# Mutating a minibinder against a Sphingomonadales helix-turn-helix regulator

The target is a helix-turn-helix transcriptional regulator from Sphingomonadales.

Target sequence: MNNNKQDDFLEVSMPDMTISKQRDVSSEEYGDLRKALTLIAGKWKLEILWRLYHRTHRFGELMKAIPGVTQHMLTRQLRELETDGLVTRRVFAEVPPRVEYSMTEATKALEPTIQSLMAWWQTYGKTAPIASRTDD

Starting binder: PPPLEELLDFMRRNRGDMRDNIEEIIDFFYRIYDDIDDDDDDDDFEFAELLRTALTILEFAKREGDYDLAEEILKYYYKEFEKLYDRINQ

All structures and binding outcomes here are computational predictions, not measurements.

## D38->E, F45->D, T53->D

Q: What happens when the binder's loop residue D38 lengthens and helix 3 gains two acids?

A: The calculation strongly disfavors this mutant and cannot place it reliably. In the baseline, D38 pairs with target R79, F45 rests against target T75, R76 and R79, and T53 hydrogen-bonds to target R89 while touching V91. Aspartate may lack the nonpolar surface for this packing, though no mutation is isolated.

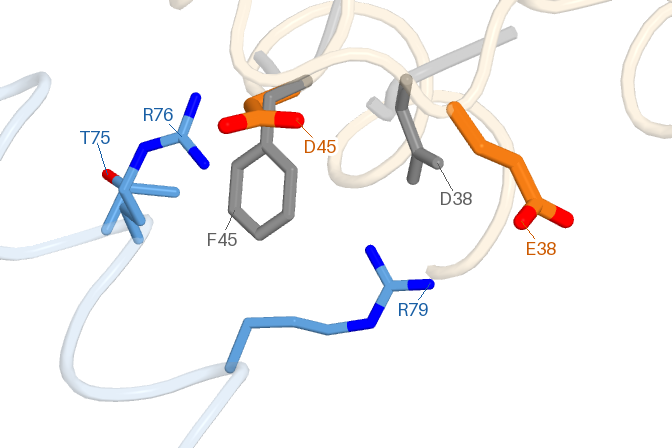
F45->D and D38->E overlaid on the earlier pose near target T75, R76 and R79, with old side chains gray, new ones orange and target residues blue. These views use one predicted model apiece and draw its polar contacts as dashes; only those that persist from model to model count as bonds in the text.

## D40->N, Y76->L, R87->H

Q: How does a loop mutation fare alongside two in helix 4?

A: Predicted binding weakens sharply, and no dependable pose emerges. Of these binder residues, only Y76 has steady contacts, lying against the target's V95, P96 and P97 loop. Losing its ring is the likeliest cause.

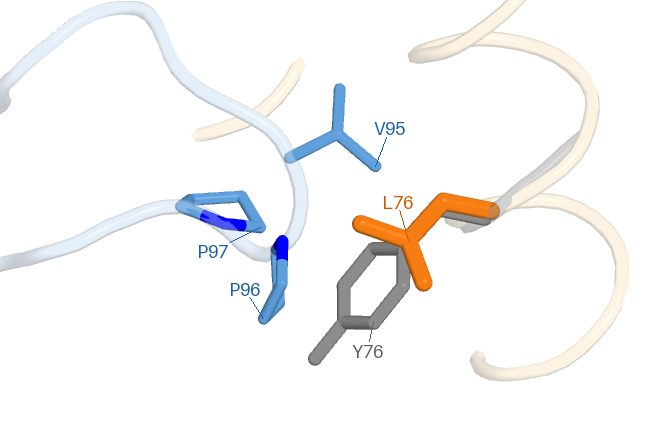
Y76->L overlaid on the earlier pose beside target V95, P96 and P97.

## E46->D, R52->N

Q: What comes of shortening two helix 3 side chains?

A: This mutant is heavily disfavored, with its placement uncertain. Binder E46 has no lasting contact, but R52 forms a salt bridge with target E82 and leans on R89, despite the positive charges of R79 and R89 nearby. Neutral asparagine cannot replace that bridge.

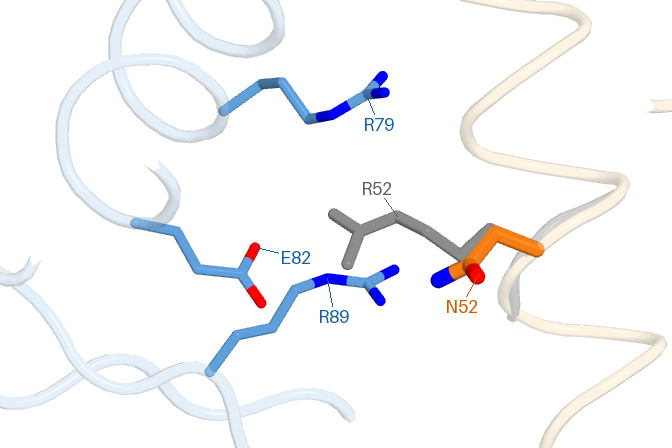
R52->N overlaid on the earlier pose near target R79, E82 and R89.

## F45->I

Q: Does isoleucine suit this aromatic position in helix 3?

A: Yes, it is predicted to strengthen binding, and the mutant becomes the baseline. Like phenylalanine, I45 nestles against target T75 and R76, while its contact with R79 becomes a hydrogen bond involving the backbone. A compact hydrophobic group may fit better among the nonpolar parts of these side chains.

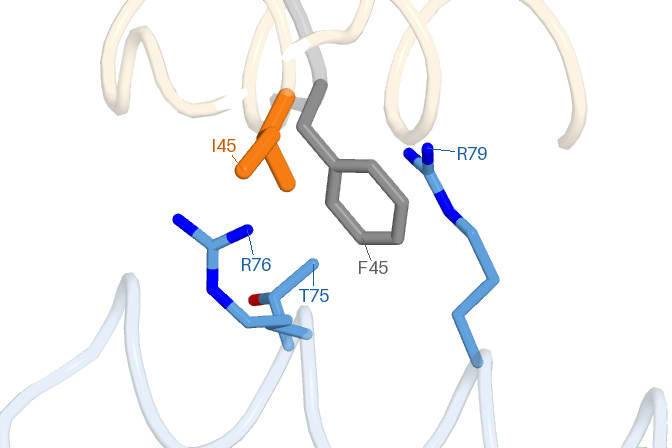
F45->I with target T75, R76 and R79.

## D42->Q, F60->W

Q: How does helix 3 take a neutral amide and a larger ring?

A: Binding is predicted to weaken greatly, and the docking is unresolved. Binder D42 hydrogen-bonds to target H72 and pairs with R76, while F60 covers target A93. Lost charge, added bulk or both could be responsible.

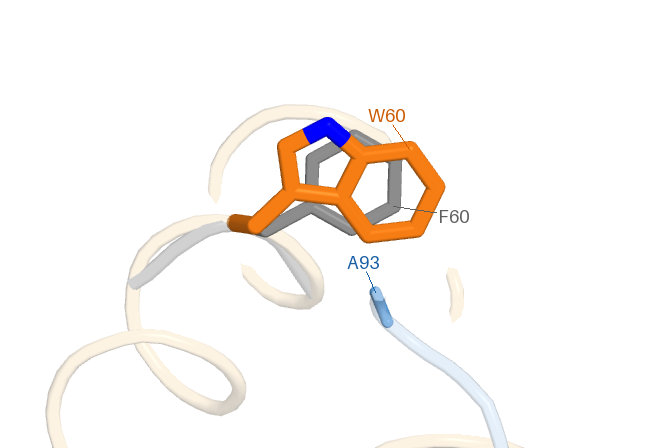
F60->W overlaid on the earlier pose beside target A93.

## I57->V

Q: Does removing one carbon from this helix 3 residue matter?

A: The calculation disfavors it by a wide margin and finds no trustworthy pose. Binder I57 sits against target V91, A93 and P97. Valine presumably leaves this hydrophobic patch underfilled, although the contacts alone hardly explain so large an effect.

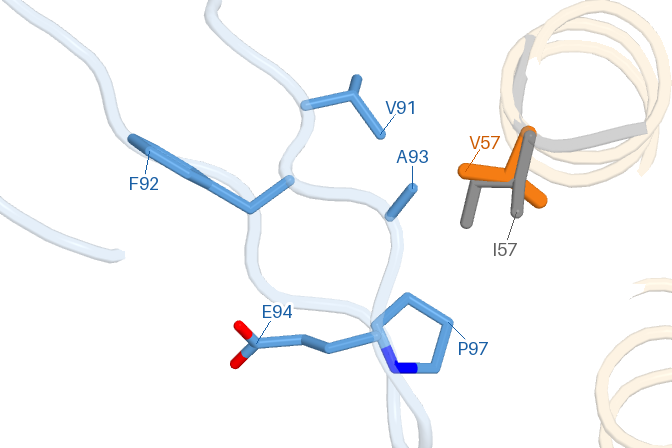
I57->V overlaid on the earlier pose near target V91, A93 and P97.

## L50->M, F60->Y

Q: What do methionine and an added ring hydroxyl do in helix 3?

A: The pair is favored by the calculation, and both mutations enter the baseline. Binder position 50 still has no steady target contact, and Y60 covers target A93 as phenylalanine did. Binder T53 and I73 newly reach target P97, suggesting a snugger fit that cannot be credited to either mutation alone.

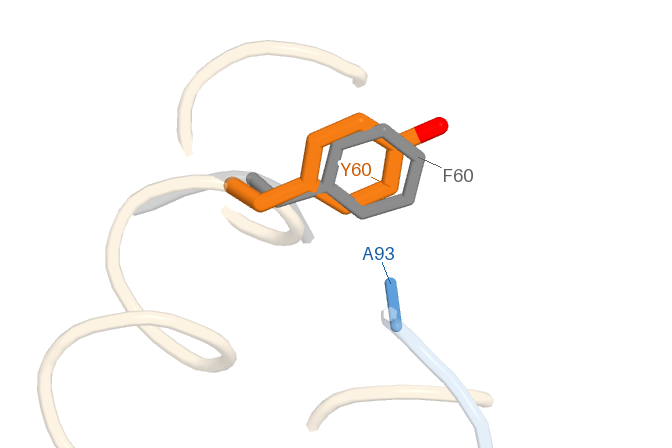
F60->Y beside target A93.

## R52->N

Q: How does this helix 3 mutation behave alone?

A: Predicted binding drops steeply. N52 hydrogen-bonds to target Y101 instead of bridging to E82, and the binder shifts. Its Y33 and D34 reach target T75 and H72, but D38, D39 and D42 lose contacts with target R79, R76 and H72, respectively. The arginine appears to hold the binder in register.

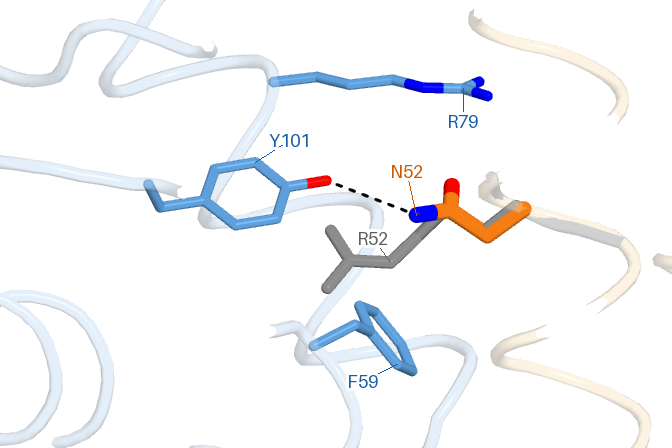
R52->N with the old binder overlaid on the new pose, near target F59, R79 and Y101.

## E49->L

Q: Can a hydrophobic residue replace this helix 3 acid?

A: The swap is strongly disfavored. Binder E49 forms salt bridges with target R79 and R89, whereas leucine meets target F59. Binder D39, I45 and L69 also lose contacts with target R76, T75 and A93, respectively. The new hydrophobic contact seems poor compensation for leaving the arginines without this acid.

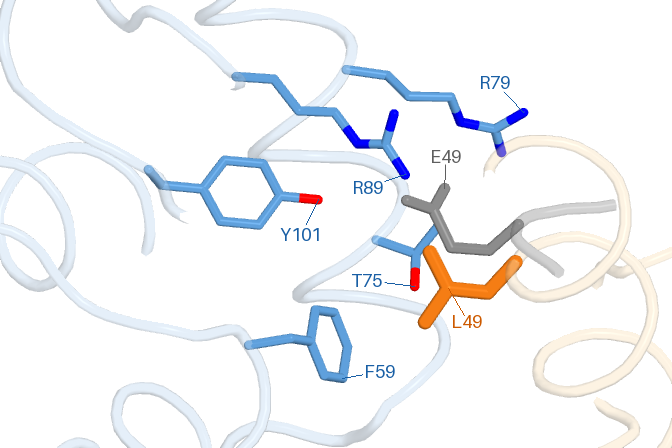
E49->L among target F59, R79 and R89.

## R52->Q, T53->Q

Q: What about neighboring glutamines in helix 3?

A: They are predicted to weaken binding substantially, leaving no credible pose. Glutamine is longer than asparagine but still cannot supply binder R52's salt bridge to target E82. It may also fit poorly where T53 hydrogen-bonds to target R89 and touches P97.

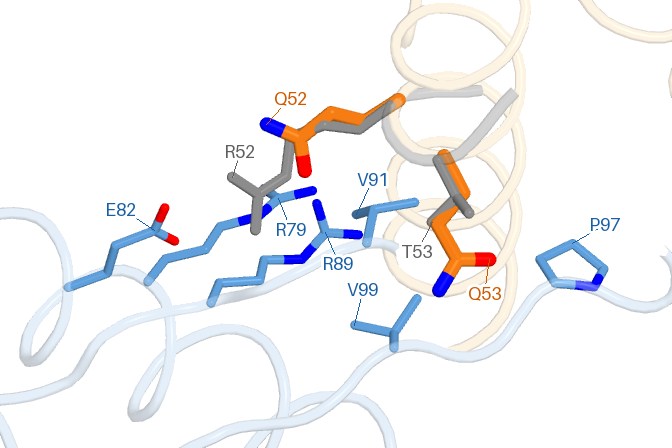
R52->Q and T53->Q overlaid on the earlier pose near target E82, R89 and P97.

## E49->A, Y76->R

Q: What follows from removing an acid in helix 3 and adding a base in helix 4?

A: The calculation heavily disfavors the combination and cannot settle its position. Alanine gives up the charge that pairs with target R79 and R89, while arginine replaces the binder's ring against target V95, P96 and P97. Either could be costly.

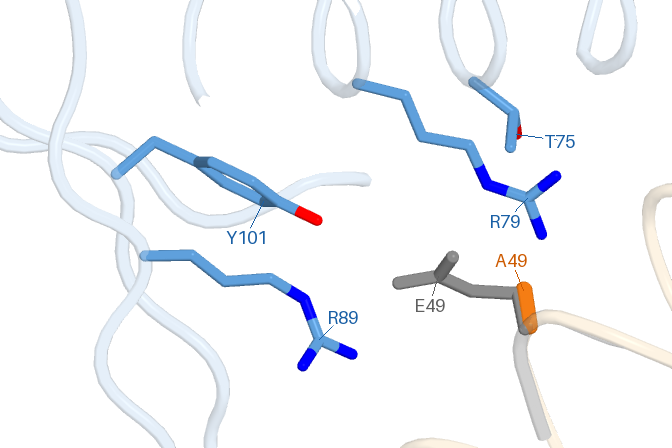
E49->A overlaid on the earlier pose near target R79 and R89.

## D38->Y, E49->W, E72->Y

Q: How do aromatics fare in place of acids in the loop, helix 3 and helix 4?

A: Predicted binding is much weaker, with no reliable docking. Binder D38 and E49 both pair with target R79, and E49 also with R89, while E72 only grazes target V95. Rings can stack on arginines but cannot balance their charge, which may explain the loss.

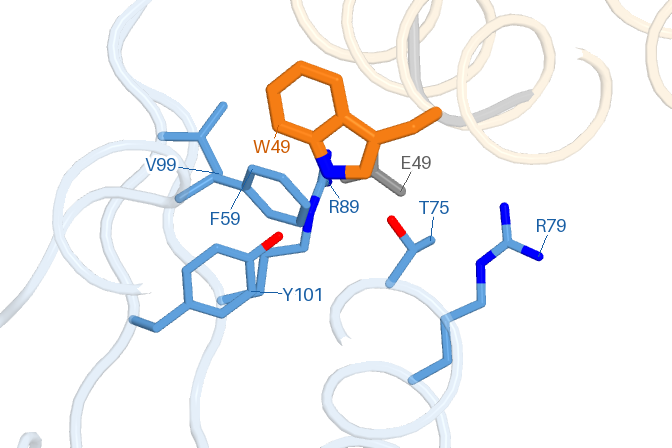
E49->W overlaid on the earlier pose near target F59, R79 and R89.

## E49->Y, E72->M, Y77->H

Q: What if tyrosine takes position 49 while helix 4 changes at two sites?

A: This mutant is also strongly disfavored, and its pose is indeterminate. The acid facing target R79 and R89 is again missing, and a smaller, more polar ring replaces binder Y77, which rests on target P97. Their effects cannot be separated from that of E72->M.

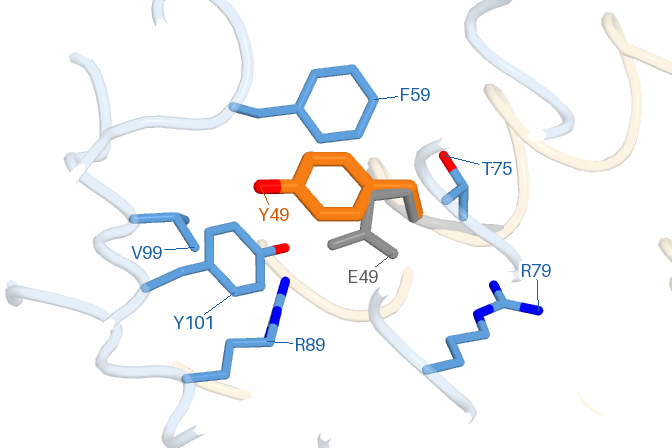
E49->Y overlaid on the earlier pose near target F59, R79 and R89.

## Y76->M

Q: Can methionine stand in for this helix 4 tyrosine?

A: A large loss of binding is predicted, without a convincing pose. Aromatic rings stack well on proline, and a flexible chain probably cannot match binder Y76's broad face against target V95, P96 and P97.

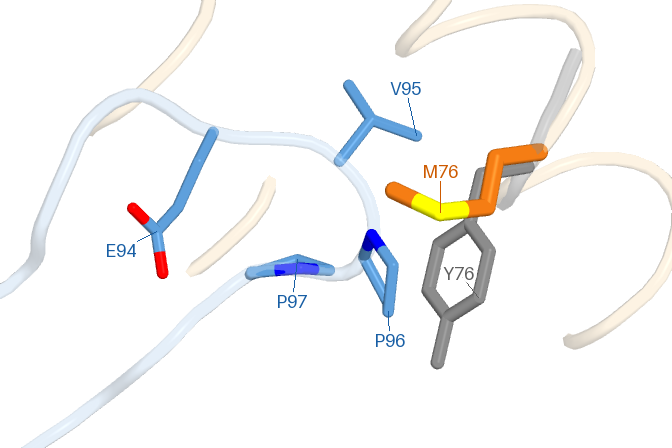
Y76->M overlaid on the earlier pose beside target V95, P96 and P97.

## E46->L, E49->D, E82->S

Q: What happens when two glutamates change in helix 3 and another in helix 4?

A: Binding is predicted to strengthen, and all three mutations join the baseline. Binder E46 only brushes target Q71, whereas L46 settles against Q71, H72 and T75. D49 loses the bridge to target R79 but keeps the one to R89 and touches T75. Binder I45 picks up contact with target R76, and binder position 82 still has no steady partner. Added packing with a retained charge plausibly explains the gain, though no mutation is isolated.

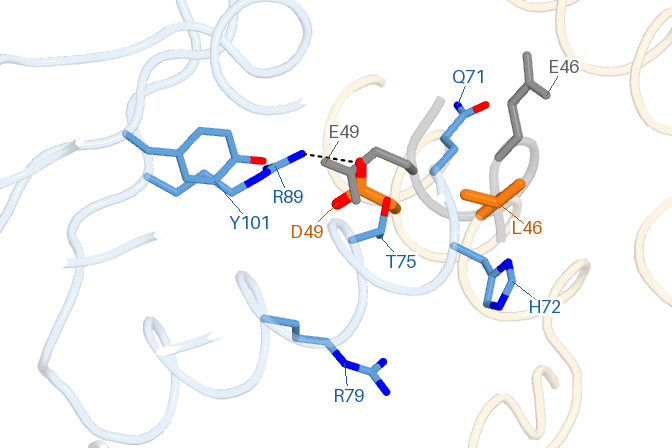
E49->D and E46->L with target Q71, H72, T75, R79 and R89.

## Y76->R

Q: How does arginine alone fare at this helix 4 position?

A: The calculation disfavors it sharply and gives no dependable placement. A charged, flexible side chain seems a poor substitute for the binder's ring against nonpolar target V95, P96 and P97.

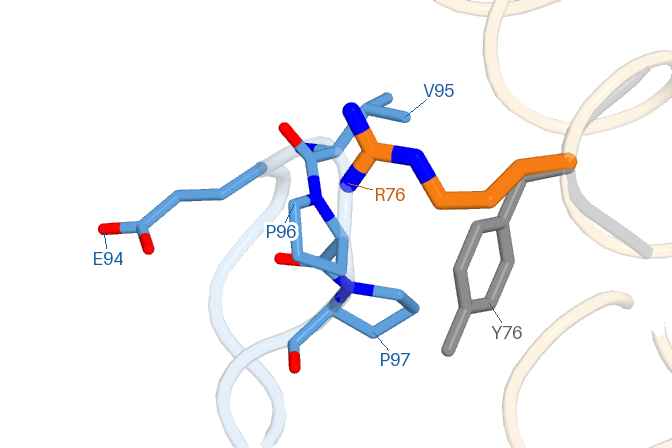
Y76->R overlaid on the earlier pose beside target V95, P96 and P97.

## What this target wants from a binder

The best design carries F45->I, E46->L, E49->D, L50->M, F60->Y and E82->S. It is strongly favored over the starting binder, and its interface is predicted with confidence.

Final binder: PPPLEELLDFMRRNRGDMRDNIEEIIDFFYRIYDDIDDDDDDDDILFADMLRTALTILEYAKREGDYDLAEEILKYYYKEFSKLYDRINQ

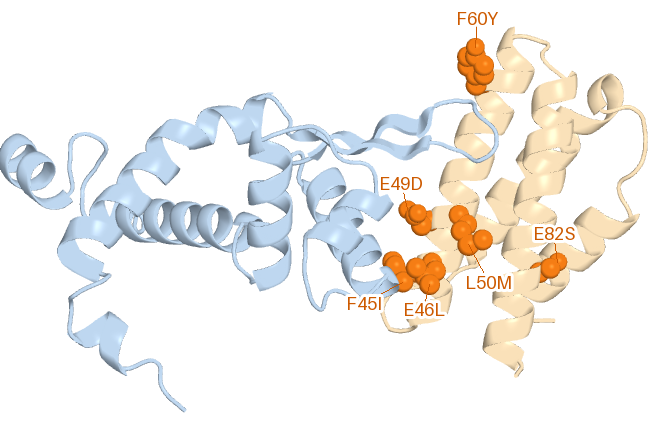
The final complex, with the target pale blue, the binder pale orange and the side chains that differ from the start as orange spheres.

Along the target's helical surface, the predictions favor aliphatic binder residues, I45 and L46, against H72 and T75. Around them, the design keeps D38, D39 and D42 facing target R79, R76 and H72. The predictions also favor an acid at binder position 49 for target R89, and arginine at 52 for target E82.

Over the target's strand and loop from V91 to P97, they favor close nonpolar packing, notably a full-length isoleucine at binder position 57 and tyrosine at 76. Binder T53, T56, Y60, L69, I73 and Y77 complete that surface, with T53 also hydrogen-bonding to target R89.

The changes to avoid, according to the predictions, are neutralizing binder position 49 or 52, shortening I57 and replacing Y76 with a nonaromatic side chain.